Side-chain swaps in a minibinder against 3-keto-5-aminohexanoate cleavage protein

The target is the 3-keto-5-aminohexanoate cleavage protein from Micrococcales.

Target sequence: MTLQVCVNGARNIPDHPELSTDELFSAAECAKAVEAGVSSIHLHPKNAEGKDSLVPSDVARWIIAFRNACPGVPLGMTTGAWAVSSHAERMALVAAWDPLPDFASVNWHEEGAEELAGFLLDRGIGVEAGLWAVDNARTWAQSRLASRCLRALVELPDTLPEEVPVLAEEILSVVSAAHPTLSVLLHGEERSAWSALSLATERGLDTRVGLEDTLFRPDGSVVSSNAELVRIHLERVRDHLTRSSE

Starting binder sequence: MSEPARALIARALSGDDSPDYLWYKGAMLAYQRGGAYEEFSRYMRRFAAEPPEERDHSALVAFLARLLA

Co-folded model of the target and the binder:
Amino acid sequence: MTLQVCVNGARNIPDHPELSTDELFSAAECAKAVEAGVSSIHLHPKNAEGKDSLVPSDVARWIIAFRNACPGVPLGMTTGAWAVSSHAERMALVAAWDPLPDFASVNWHEEGAEELAGFLLDRGIGVEAGLWAVDNARTWAQSRLASRCLRALVELPDTLPEEVPVLAEEILSVVSAAHPTLSVLLHGEERSAWSALSLATERGLDTRVGLEDTLFRPDGSVVSSNAELVRIHLERVRDHLTRSSE
Amino acid sequence: MSEPARALIARALSGDDSPDYLWYKGAMLAYQRGGAYEEFSRYMRRFAAEPPEERDHSALVAFLARLLA
Repeated sequence: MTLQVCVNGARNIPDHPELSTDELFSAAECAKAVEAGVSSIHLHPKNAEGKDSLVPSDVARWIIAFRNACPGVPLGMTTGAWAVSSHAERMALVAAWDPLPDFASVNWHEEGAEELAGFLLDRGIGVEAGLWAVDNARTWAQSRLASRCLRALVELPDTLPEEVPVLAEEILSVVSAAHPTLSVLLHGEERSAWSALSLATERGLDTRVGLEDTLFRPDGSVVSSNAELVRIHLERVRDHLTRSSE
Repeated sequence: MSEPARALIARALSGDDSPDYLWYKGAMLAYQRGGAYEEFSRYMRRFAAEPPEERDHSALVAFLARLLA
């Protein structure tokens, strides 16, 4: 059971003080989250305007900064369709990446997902298969690439906390039936963020926490940092393990 | 209309959010409505391709309200 920090996502820079176009600042803040106890990093490289970028020079700046600040921690990034004008452009940009991330997420509902994932895998980049619903989970599960993926990334929408177990089970059932030994990372966003974290803990699944998924503590107040989000989650895990030993 | 859809529309109306964020948050809502994702993604590509000063946020709000209703 591992914890990933998702440091920024596609959020607007002004939405939180730790969100930044400055890769050095962002990497230094991520190092504090790593010190608090994460096993891997998920990030969105930014251009100078604060937009998500897959441009090789932007990717390089962010990868280098995060590797220098967080040595030895597996580093992953987005490939989301919103960052490019077409799948063809995405393939051209990714082909020119140097240095390479350790892994990348691929949203399986997107046009060209299998081609992109295969290309990444052939370059030695791990793939997190982003699964949003039963239908794209089934498509992924039938792919020749599925067993080569680093993990299934089960991503829940902004929904009521009480709906989280049902939505998660729909996708988890497809994954476990087809690829029962593959690692699974379960997370939510916004209203589902903390409930998905709790569910992952109960199920012994990998998970992630960070400013990408929530700006708020469980009590609804604005969180100070990714590092605080990590600490809060790890305390909740400890509390769960204490109750389970009874 | 769902609460997340209303929240997205409110952010779109403000004009303060990047097209990337609006796409990121809206994509999952559109995907969950069966068949709406492709229409959503096409609209968002056109919206994002406009220079910031030419983007019609009122039209975006109307589009999202119809799509996610």

Every structure described here, and every gain or loss in binding, is estimated by computation rather than measured.

The first candidate makes the swap R45S in helix 3 of the starting binder, our initial baseline. R45 rests against target S85 and hydrogen bonds to the backbone of V84 and S85. The variant is expected to be a weaker binder. Serine keeps no lasting contact, probably because it is too short to reach that target loop, so R45 stays.

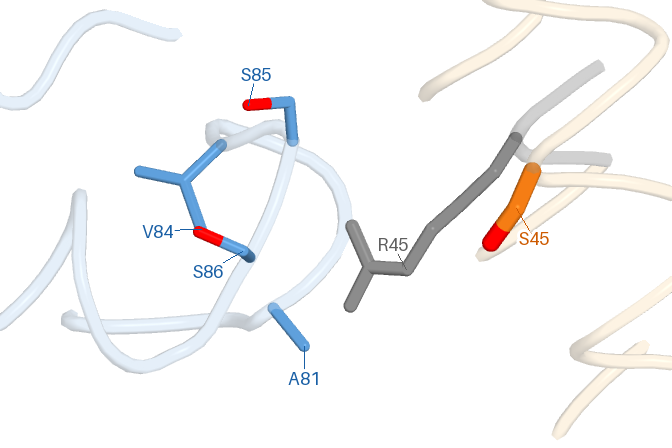
R45S near target V84, S85 and S86, with the old side chain gray, the new one orange and target residues blue. Each close-up shows one of several predicted models, with close polar atoms joined by dashes; a bond that most other predictions lack is treated as absent in the text.

Next, D20Y is paired with R45I, again replacing the arginine at the target's S85 loop. D20, in helix 2, lies against target W82 and hydrogen bonds to the backbone of target D52, despite their like charges. The pair is computed to be strongly unfavorable. No reliable binding pose emerges, so neither swap can be singled out, although both change a hydrogen-bonding side chain.

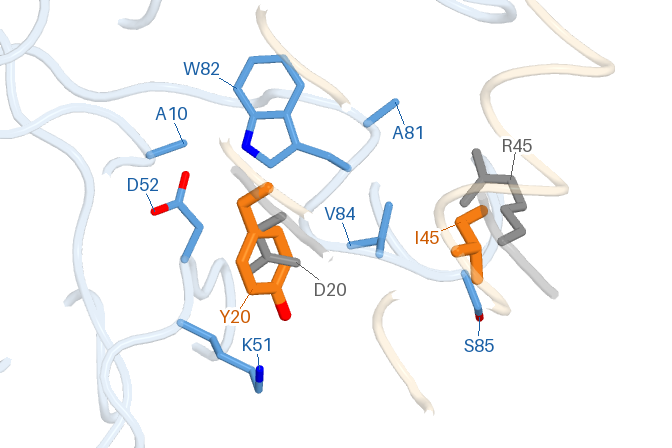
D20Y and R45I with target K51, D52, W82, V84 and S85.

Another candidate combines P4W in helix 1 with Y37H in helix 3. P4 touches target D158 and R191, while Y37 leans on target H109. These swaps are predicted to destabilize the complex severely, and the binder's placement becomes uncertain. Tryptophan may be too large for the proline's space, but the histidine could also be responsible.

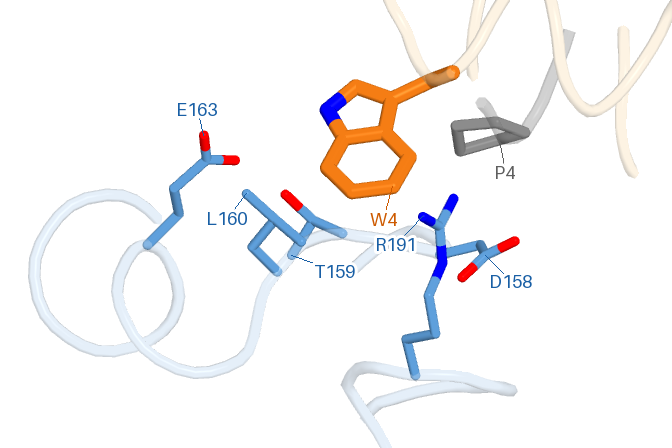
P4W beside target D158, T159 and R191.

W23V and M28Y both alter helix 2, where W23 covers target A81 and W82 and M28 fits against target W132, E155 and P157. A much weaker binder is expected. Without a dependable pose the reason is a guess: valine gives up a broad aromatic surface, and a rigid tyrosine may not fit where flexible methionine does.

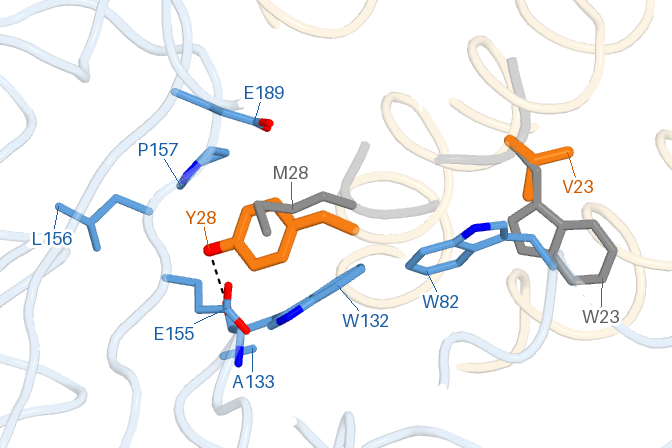
W23V and M28Y among target W82, W132, E155 and P157.

M28W with R45V changes the same methionine at target W132, along with the arginine that bonds to the target's V84 and S85 backbone. This combination is computed to be highly unfavorable, and its contacts cannot be assigned. Crowding by tryptophan and valine's short reach are both plausible causes.

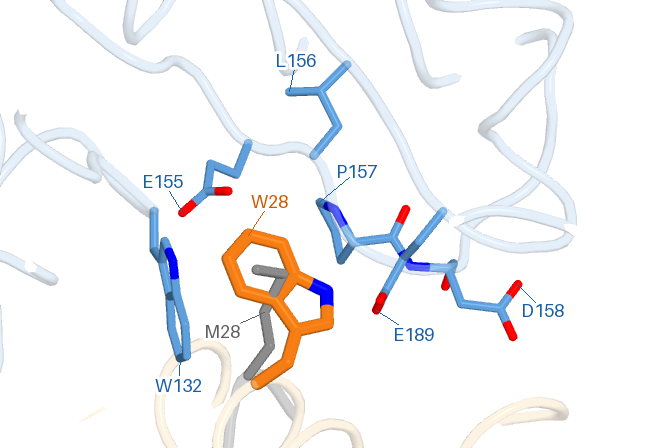
M28W laid onto the baseline pose, near target W132, E155 and P157.

The next candidate carries D17P and Y31F. D17, in a binder loop, hydrogen bonds to target N12. Y31, in helix 2, contacts target H109, W132 and A133 and hydrogen bonds to D135 and N136. Together the swaps are predicted to destabilize the complex greatly. Proline only grazes N12, while phenylalanine loses D135 and both hydrogen bonds but keeps the other packing. The cost could come from the loop, which proline also stiffens, so this does not show that the tyrosine hydroxyl is needed.

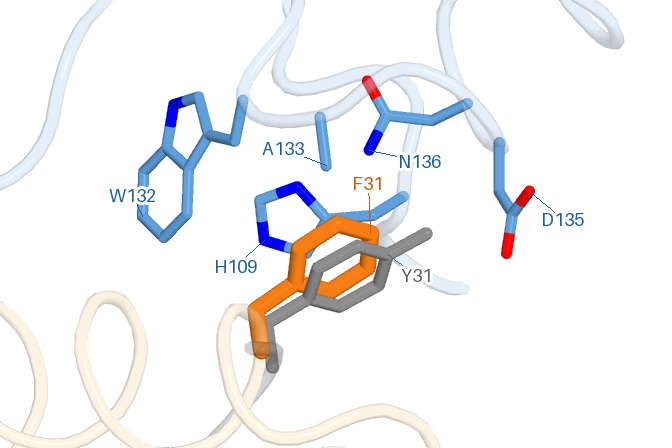
Y31F with target H109, W132, A133, D135 and N136.

E3D shortens a helix 1 glutamate that forms a salt bridge with target R191. The swap is computed to be unfavorable. Aspartate has the same charge but hardly reaches R191, which suggests that length matters for this pairing.

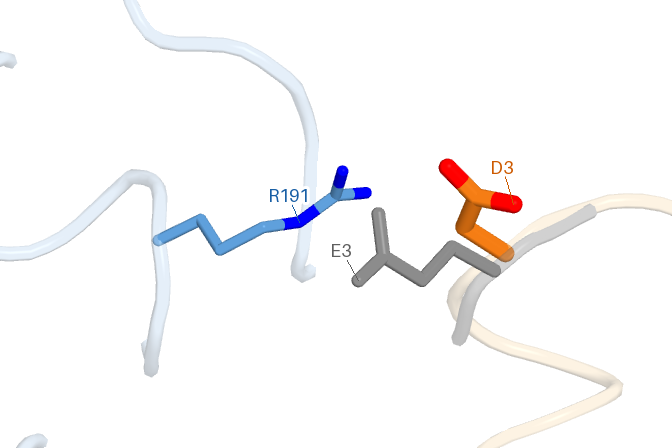
E3D opposite target R191.

Q32D replaces a helix 2 glutamine that sits against target P157. This candidate is expected to be a far weaker binder, and it has no trustworthy pose. One possible reason is that a short, charged side chain suits the nonpolar proline ring poorly, particularly with target E155 and D158 in the same stretch of chain.

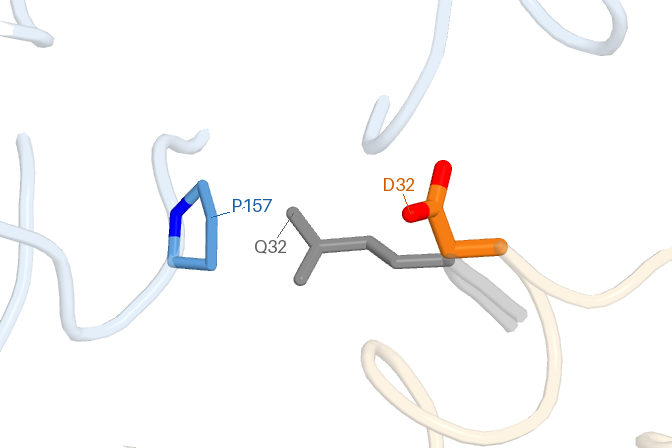
Q32D next to target P157.

D16R reverses the charge of a binder loop residue that just brushes target N12, while R45L removes the arginine at target V84 and S85. The two are predicted to destabilize the complex substantially. The binding geometry is unresolved, so the contacts do not explain the result or divide it between the swaps.

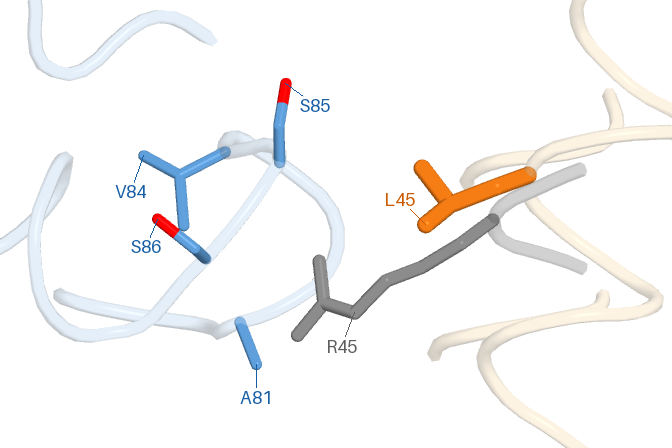
R45L near target V84, S85 and S86.

D20L changes only the aspartate that touches target W82 and bonds to the backbone of target D52. It is computed to be very unfavorable, with no well-defined pose. Leucine would remove any repulsion from D52, but its side chain cannot hydrogen bond, so the polar interaction seems to be worth more than the like charges cost.

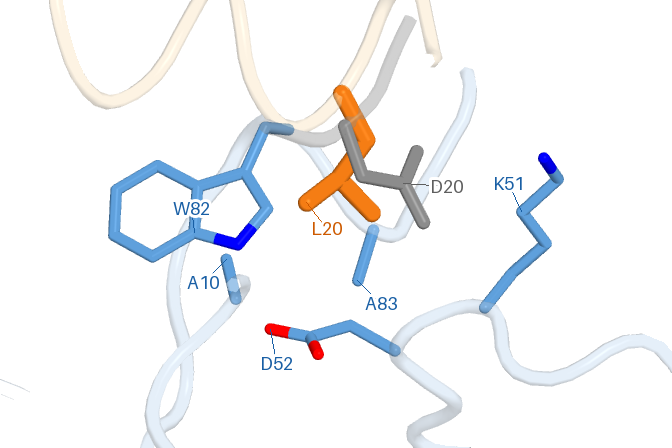
D20L with target K51, D52 and W82.

A27I enlarges a helix 2 alanine that lies against target W132. The result is expected to be a much weaker binder. It cannot be placed reliably on the target, and a reasonable inference is that a methyl group lets the helix approach the tryptophan closely while branched isoleucine does not.

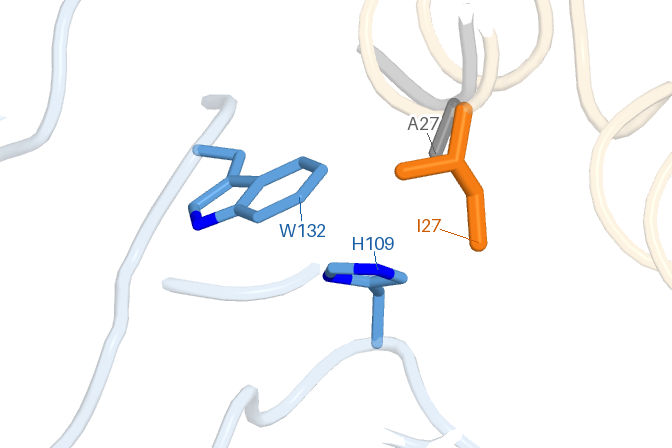
A27I facing target H109 and W132.

Still working from the starting baseline, Y21F and Q32V alter two helix 2 residues. Y21 contacts target A10 and R11, and Q32 contacts target P157. The pair is predicted to destabilize the complex sharply, leaving the new contacts uncertain. Each swap removes a polar group, and valine is also a poorer helix former than glutamine, so either could contribute.

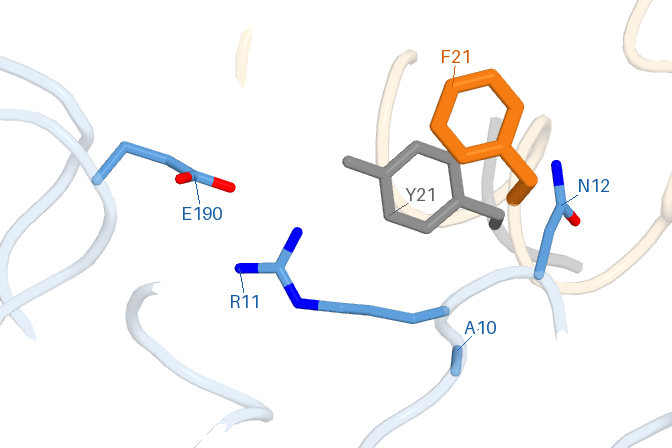
Y21F laid onto the baseline pose, near target A10, R11, N12 and E190.

Y31V puts a small branched residue in place of the tyrosine that spans target H109, W132 and A133 and bonds to D135 and N136. This candidate is expected to be a much stronger binder and becomes the baseline. Valine touches only H109 and W132, but contacts shift elsewhere. Binder Y24 gains packing against target W132 and moves its hydrogen bond from target E212 to E189. Binder Y37 picks up target E110, while binder M28 loses target E155. Removing the ring may let the binder settle into a better fit, outweighing the lost hydrogen bonds.

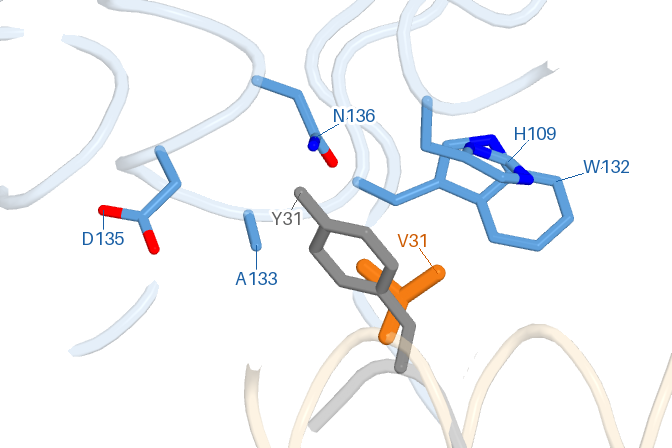
Y31V with target H109, W132, A133, D135 and N136.

With V31 in place, R11K and M28E are tried together. The binder's R11, in helix 1, forms a salt bridge with target D15, and M28 rests on target W132 and P157. The combination is computed to be strongly unfavorable and is not kept. Lysine loses the bridge and only skims target N12. Glutamate retains the packing but sits close to the like charge of target E189. Binder D20 also loses target W82, and binder K25 loses its bridge to target E190. Repulsion and the lost bridges probably contribute, in unknown proportions.

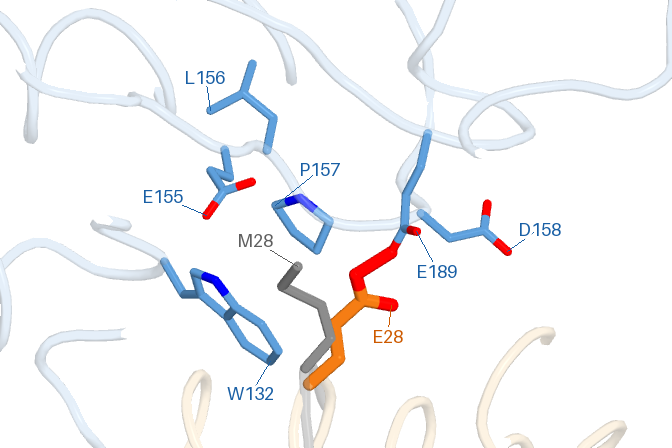
M28E among target W132, P157 and E189.

A7E and R45Y are also made on the V31 baseline. A7, in helix 1, has no consistent target contact, while R45 bonds to the backbone of target V84 and S85. These swaps are predicted to stabilize the complex, and both are carried forward. E7 forms a salt bridge with target R191, though it is near the like charge of target D158. Y45 gives up the backbone bonds but lies along target S85 and S86, and binder Y21 loses contact with target R11. The gain may come from the new bridge, the aromatic packing or both.

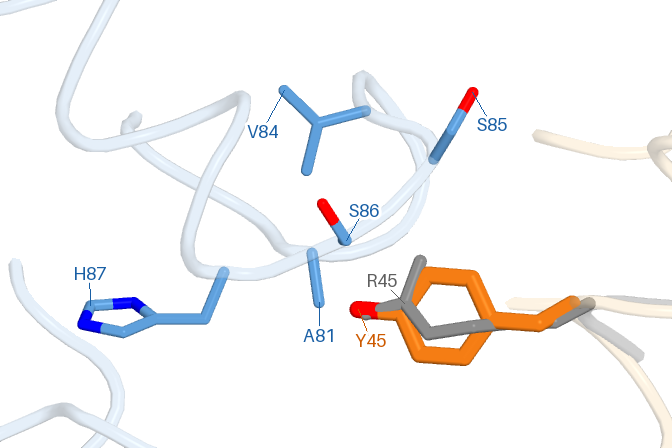
R45Y beside target V84, S85, S86 and H87.

The best design overall carries A7E, Y31V and R45Y, and is expected to be a much stronger binder than the start.

Final sequence: MSEPARELIARALSGDDSPDYLWYKGAMLAVQRGGAYEEFSRYMYRFAAEPPEERDHSALVAFLARLLA

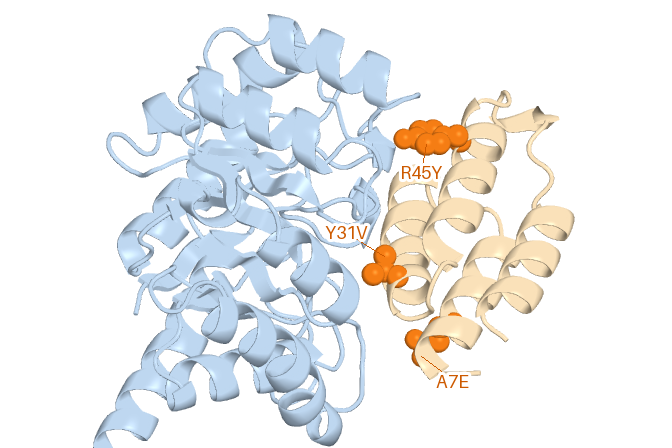
The final complex, with the target pale blue, the binder pale orange and the side chains from A7E, Y31V and R45Y as orange spheres.

The predictions favor an interface carried by binder helix 2, packed against target W82 and W132. In the best design that means aromatic W23 and Y24, a small A27, a flexible, uncharged M28 and a compact hydrophobic V31, the only swap shown to help on its own. The same helix appears to need its polar residues. D20 bonds to the backbone of target D52 and pairs with target K51, K25 bridges to target E189 and E190, and neutral Q32 touches target P157 and bonds to the backbone of target W132.

Around that core, the predictions favor a helix 1 glutamate that reaches target R191, a binder loop that hydrogen bonds to target N12, and a side chain at binder position 45 large enough to meet target S85. They argue against isoleucine's bulk at binder position 27, leucine at 20 and aspartate at 32. Aromatic or acidic residues at 28 also look risky, though they appear only alongside other swaps.